Researcher: The target is RNA 2',3'-cyclic phosphodiesterase from Bacillus.

Target sequence: MSHHYFFAVPLPPRTKKVIKEKCDQLSNILPFHKWVHIEDYHITLAFLGGIELAKVEQAILEMSSPLQKLTPFSLSLHSFGTFGKPSQPRIFWVGIEKNQFLHQTRSIVFESCEKVGFQLETRPFSPHITVARKWRGTENFDSHLLKEAELSDNFIVDRVVLYQTHLDRIPKYEVIETITFNK

Starting minibinder: MTLKEEMKSEEYKDDYLNMFLEQEGPYFNFSKLTEEKQKEVIKAMSKFFGISESEAKEVFEEVFLEKLFD

Co-folded model of the target and the binder:
Amino acid sequence: MSHHYFFAVPLPPRTKKVIKEKCDQLSNILPFHKWVHIEDYHITLAFLGGIELAKVEQAILEMSSPLQKLTPFSLSLHSFGTFGKPSQPRIFWVGIEKNQFLHQTRSIVFESCEKVGFQLETRPFSPHITVARKWRGTENFDSHLLKEAELSDNFIVDRVVLYQTHLDRIPKYEVIETITFNK
Amino acid sequence: MTLKEEMKSEEYKDDYLNMFLEQEGPYFNFSKLTEEKQKEVIKAMSKFFGISESEAKEVFEEVFLEKLFD
Repeated sequence: MSHHYFFAVPLPPRTKKVIKEKCDQLSNILPFHKWVHIEDYHITLAFLGGIELAKVEQAILEMSSPLQKLTPFSLSLHSFGTFGKPSQPRIFWVGIEKNQFLHQTRSIVFESCEKVGFQLETRPFSPHITVARKWRGTENFDSHLLKEAELSDNFIVDRVVLYQTHLDRIPKYEVIETITFNK
Repeated sequence: MTLKEEMKSEEYKDDYLNMFLEQEGPYFNFSKLTEEKQKEVIKAMSKFFGISESEAKEVFEEVFLEKLFD
């Protein structure tokens, strides 16, 4: 079994509960194959692909001081969206309202990973929280199904975590390291 | 089992496609994937998973392509 690591913003328990309750309601009308376990909700900052454990440790050391100098900040959840084929999406997600401090946090993580030798994609950051996977509806997905799917919540971002993915269990993500903002 | 073999396996192939789409999904138009865009996806898979382009092409053609456009 291959193992994968990624850096992410974890969600507080209250926020996870808000998302889970809305997703339970939506699951009655949106037949996705698999809904994400409440403990697995997160915002990915950098996915590390093929693993070099020594590089991961070096990346943690590189990003720790700049992240520790950050001040905690608020994020707001923003409506739902999809990735993949629009009529049969593979990924269903909750969006994040634009936030310059989240982008700053991601830039620190991303640049620290590149500095120690990870070759990451340079595409724009698109923050989101995956909540379901693989459309299985007999009809095509129609974004009008989301007209009344409103989600409103705010939470404080005060840390970055390193997650390890375990494809053979649920919940899938194990916290390996935590870097807390101290300013 | 090699990473390519896992990516093709019945047990994990959906997980690897989802893993890729969660990070690379915003950057590709999956309603229209021309031959040139398929080459871009293959290169992205190679970088994302840390496998050769030849291995990525194999996984793309055998697993990802049909699932993206079914």

Modeller: All structures and binding effects here are model predictions, so experiments might show something different.

Researcher: What happens with Phe30 to Met and Leu68 to Glu in the binder?

Modeller: Predicted affinity decreases sharply. Loop residue 30 still rests against the target's Gly84, while residue 68 in helix 4 loses a glancing contact with the target's Lys85. These small changes don't explain so large a drop. The starting design remains the template.

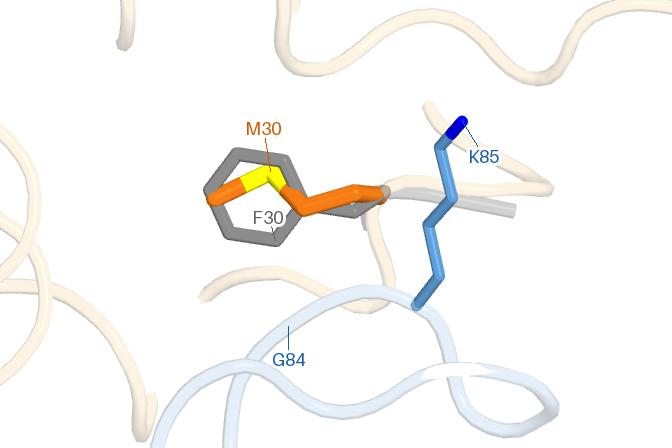
Phe30 to Met near the target's Gly84 and Lys85, with the old side chain gray, the new one orange and target residues blue. In every panel, a dashed line is a polar contact in that particular model; some don't hold up in repeat predictions, and the text doesn't count them.

Researcher: What about Gln23 to Leu with Pro26 to Val?

Modeller: This design is far less likely to bind, by the model, and has no reliable placement. In the template, these helix 2 residues meet the target's Thr44 (Gln23) and its Phe83 and Ser126 (Pro26). The polar amide or proline's compact ring may be needed there.

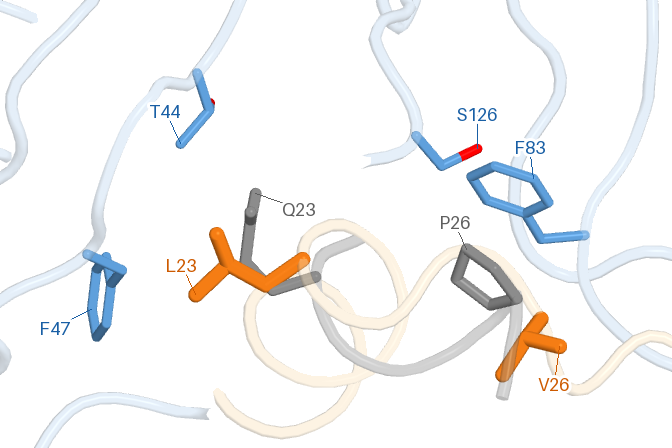
Gln23 to Leu and Pro26 to Val, with the target's Thr44, Phe83 and Ser126.

Researcher: And Pro26 to Leu with Phe30 to Pro?

Modeller: That pair is expected to hurt greatly, leaving the binding position uncertain. Leucine may fit poorly against the target's Phe83 and Ser126, or the new proline may distort the loop beside the target's Gly84.

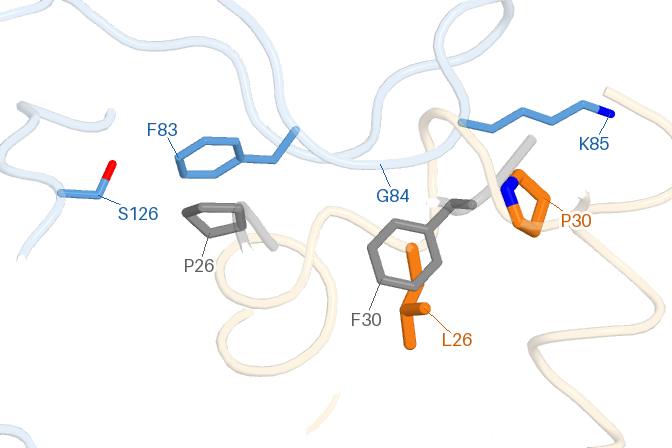
Pro26 to Leu and Phe30 to Pro, overlaid on the template's pose near the target's Phe83, Gly84 and Ser126.

Researcher: How about Glu11 to Lys and Asn18 to Asp?

Modeller: Predicted affinity increases, and this becomes the template. Loop residue 11, previously without a steady partner, forms a salt bridge with the target's Asp168, which the binder's Tyr12 now hydrogen-bonds to as well. In helix 2, Asp18 turns a hydrogen bond with the target's Arg90 into a salt bridge, still touching its Ile91 and Arg133. Both mutations pair opposite charges, so either could supply the gain.

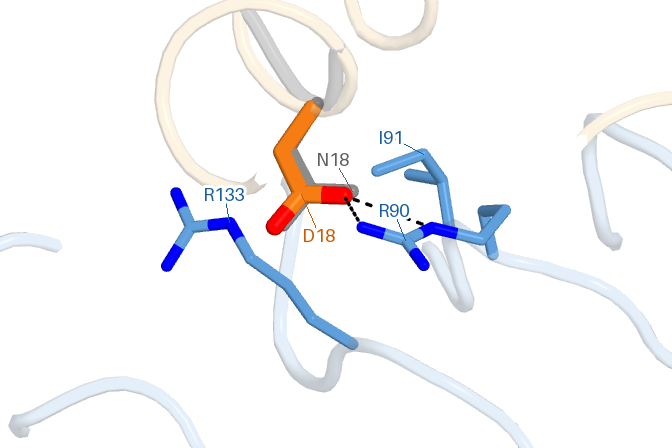
Asn18 to Asp, with the target's Arg90, Ile91 and Arg133.

Researcher: What do Glu22 to Lys and Phe49 to Gln do?

Modeller: They give a much poorer predicted binder, with no dependable pose. Glu22 in helix 2 lies against the target's Ile91 and Thr130, makes a backbone hydrogen bond to its His128 and pairs with its Arg133, which would probably repel lysine. Phe49 in helix 3 shares a backbone hydrogen bond with the target's Gly50, and replacing it may also contribute.

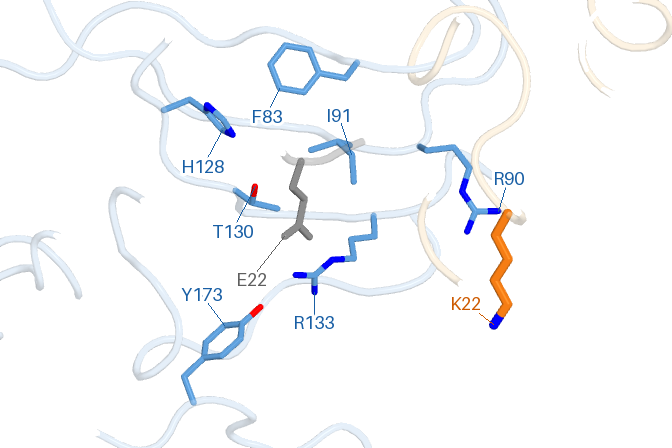
Glu22 to Lys, overlaid on the template's pose near the target's His128, Thr130 and Arg133.

Researcher: And Tyr12 to Phe with Asp14 to Asn?

Modeller: Binding becomes far less likely, by the model, which cannot settle on a placement. In the template, loop residue Tyr12 hydrogen-bonds to the target's Asp168, and Asp14 in helix 2 pairs with the target's Arg90. Both mutations roughly preserve shape, suggesting that the hydroxyl, the charge or both matter.

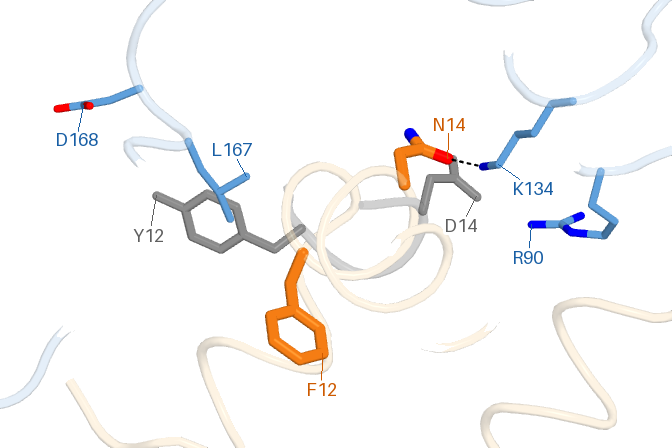
Tyr12 to Phe and Asp14 to Asn, with the target's Arg90, Lys134, Leu167 and Asp168.

Researcher: What about Leu3 to Val and Phe48 to Asp?

Modeller: This is expected to be a much weaker binder, and its pose is unresolved. Leu3 in helix 1 normally meets the target's His4, and Phe48 in helix 3 meets the target's Phe47. Valine has less reach, and a carboxylate is probably a poor partner for that aromatic ring.

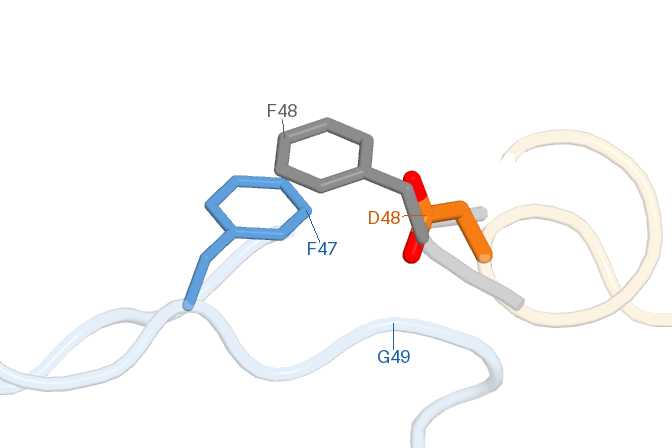
Phe48 to Asp, overlaid on the template's pose beside the target's Phe47 and Gly49.

Researcher: And Leu3 to Glu with Phe49 to Ser?

Modeller: Predicted affinity decreases steeply, again without a trustworthy pose. Both mutations replace hydrophobic side chains with polar ones, which may loosen packing at the target's His4 or unsettle helix 3 beside the target's Gly50.

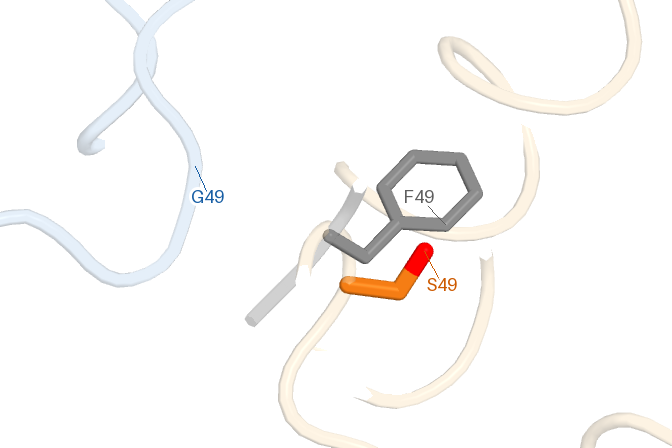
Phe49 to Ser, overlaid on the template's pose near the target's Gly49.

Researcher: How does Leu21 to Ala with Phe49 to His fare?

Modeller: It is a far poorer predicted binder. Ala21 in helix 2 still touches the target's Arg90 and Ile91, but offers less hydrophobic surface. His49 trades the backbone bond to the target's Gly50 for a hydrogen bond to its His4. The binder's Lys11 and Tyr12 also lose their polar links to the target's Asp168, so the cost may be spread out.

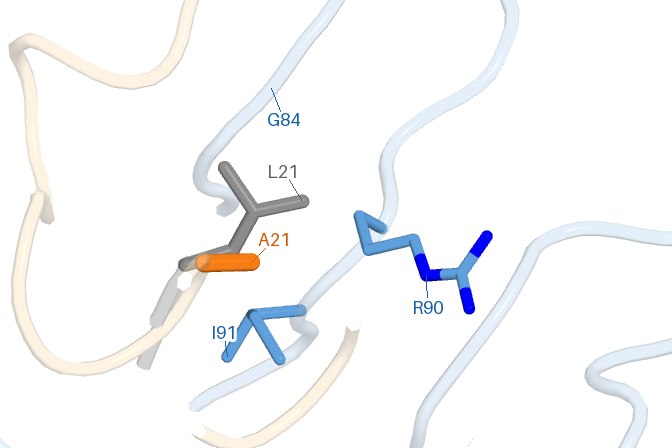
Leu21 to Ala, with the target's Gly84, Arg90 and Ile91.

Researcher: What follows from Glu6 to Met and Tyr12 to Ile?

Modeller: They are expected to hurt badly. Residue 6 in helix 1 loses only a faint contact with the target's Met1, but residue 12 lets go of the target's Leu167 and Asp168, and the binder's Lys11 loses its salt bridge. This loop may depend on tyrosine's reach and hydroxyl.

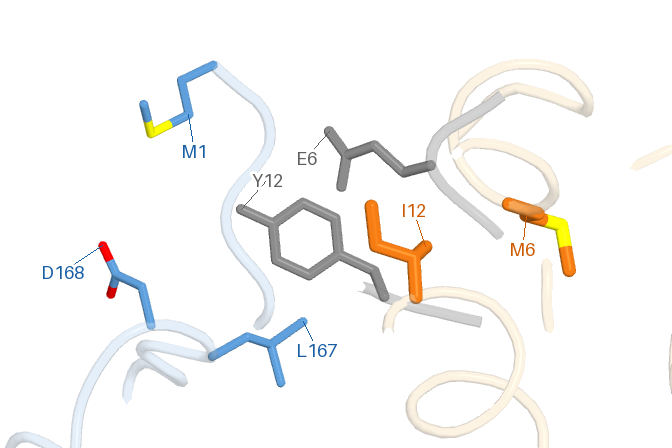
Glu6 to Met and Tyr12 to Ile, with the target's Met1, Leu167 and Asp168.

Researcher: And Lys11 to Tyr with Gln23 to Phe?

Modeller: That design is expected to be a much weaker binder. Tyr11 gives up the salt bridge to the target's Asp168. Phe23 leans on the target's Phe47, whereas glutamine hydrogen-bonds to its Thr44. The aromatic contact apparently cannot make up for the polar ones.

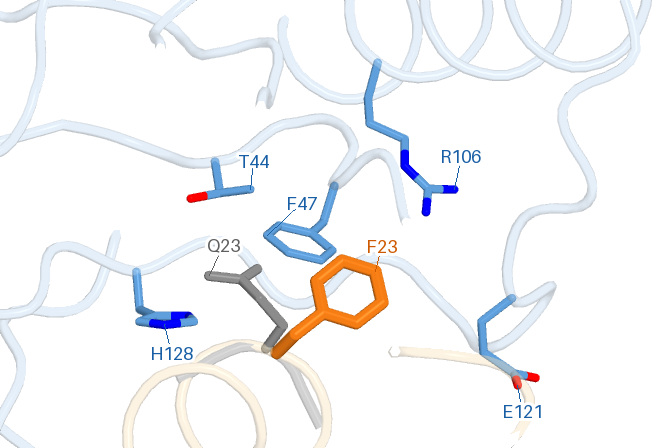
Gln23 to Phe, with the target's Thr44 and Phe47.

Researcher: What about Leu21 to Ile and Glu24 to Tyr?

Modeller: This is a better predicted binder and becomes the template. Ile21 keeps contact with the target's Ile91 and exchanges its Arg90 for its Phe83, a more hydrophobic neighbour. Further along helix 2, Tyr24 touches and hydrogen-bonds to the target's Glu121, where glutamate puts like charges together. The binder's Glu40 also gains a salt bridge with the target's Arg123. Relieving repulsion plausibly helps, though neither mutation is tested alone.

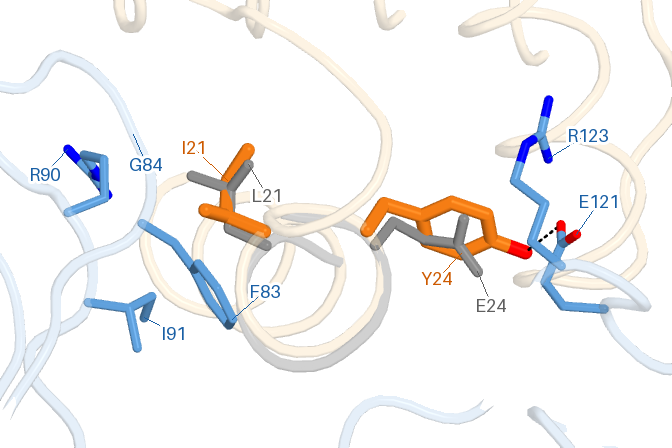
Leu21 to Ile and Glu24 to Tyr, with the target's Phe83, Ile91, Glu121 and Arg123.

Researcher: And Asp14 to Tyr with Glu22 to Ile?

Modeller: Predicted affinity decreases greatly. Tyr14 only grazes the target's Arg90, losing salt bridges to that residue and its Lys134. Ile22 retains the target's Ile91 but loses its His128, Thr130 and Arg133. This basic patch seems to need acidic partners.

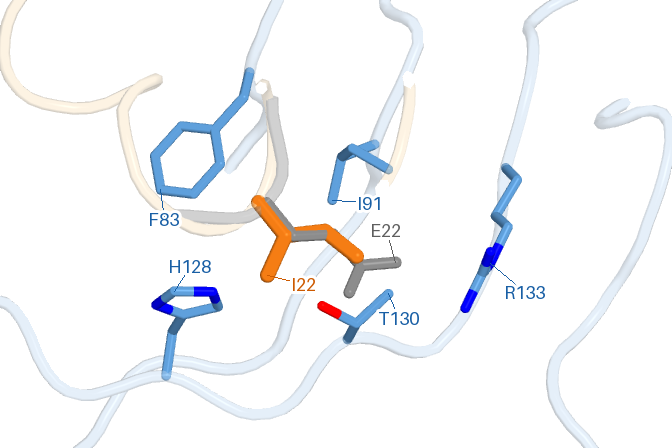
Glu22 to Ile, with the target's Ile91, His128, Thr130 and Arg133.

Researcher: How about Ile21 to His and Asp70 to Gly?

Modeller: The design is less likely to bind, by the model. His21 meets the target's Arg90 and Ile91 but leaves its Phe83, and the binder's terminal residue stops brushing the target's Lys85 and Gln88. A polar ring may suit position 21 less than an aliphatic group does.

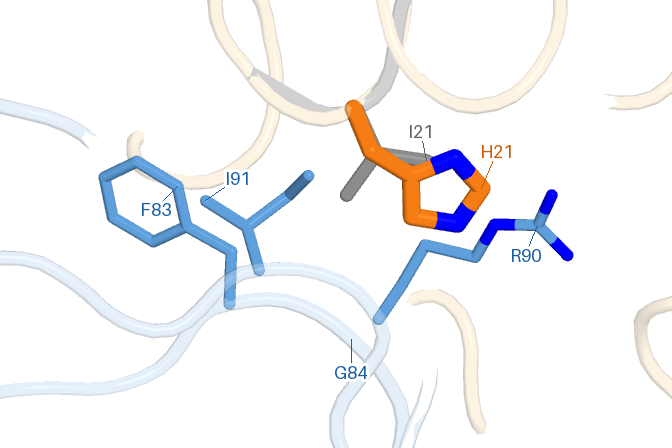
Ile21 to His, with the target's Phe83, Arg90 and Ile91.

Researcher: What do Lys32 to Ser and Glu61 to Asp change?

Modeller: Predicted affinity stays about level, so the template stands. Neither loop residue 32 nor residue 61 in helix 4 has a lasting target contact, before or after.

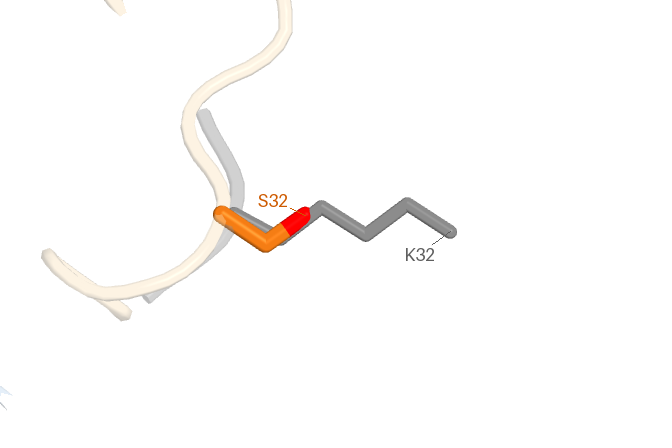
Lys32 to Ser, with no target residue near enough to draw.

Researcher: And Tyr24 to Leu with Ser31 to His?

Modeller: These are expected neither to help nor to hurt, and aren't kept. Leu24 touches the target's Glu121 without a hydrogen bond, while loop residue 31 goes from skimming the target's Lys85 and Pro86 to resting on them. The binder's Gln23 regains its hydrogen bond to the target's Thr44. Either tyrosine's bond is dispensable or these gains offset its loss.

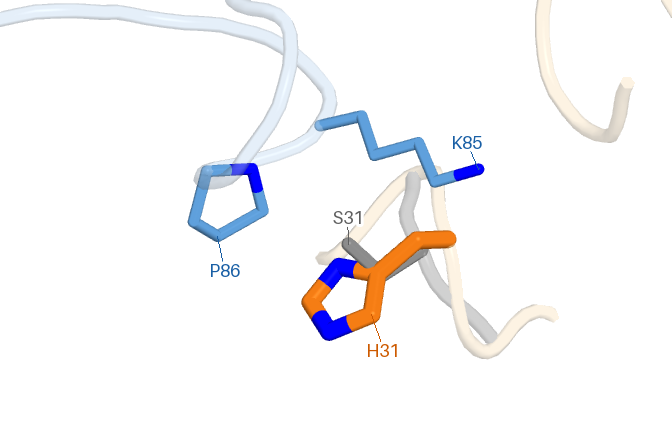
Ser31 to His, with the target's Lys85 and Pro86.

Researcher: Which design is best overall?

Modeller: The one combining Glu11 to Lys, Asn18 to Asp, Leu21 to Ile and Glu24 to Tyr. It is a far better predicted binder than the start, with a confidently modelled interface.

Final sequence: MTLKEEMKSEKYKDDYLDMFIEQYGPYFNFSKLTEEKQKEVIKAMSKFFGISESEAKEVFEEVFLEKLFD

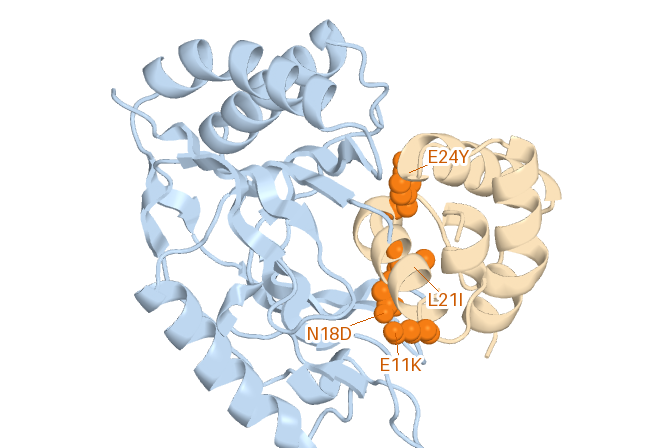
The final complex, with the target pale blue, the binder pale orange and side chains that differ from the start as orange spheres.

Researcher: What does this target want from a binder?

Modeller: The predictions favor an interface built around helix 2, with acids at binder positions 14, 18 and 22 facing the target's Arg90, Arg133 and Lys134. They favor a bulky aliphatic residue at 21 against the target's Phe83 and Ile91, and an uncharged one at 24 beside its Glu121. In the preceding loop, Lys11 and Tyr12 suit the target's Asp168.

They also favor keeping the binder's Gln23 and Pro26 and its hydrophobic Leu3, Phe30, Phe48 and Phe49, although paired mutations leave individual contributions uncertain. The changes they argue against are stripping those acids, bringing like charges together, removing the loop's polar partners and making hydrophobic contacts polar.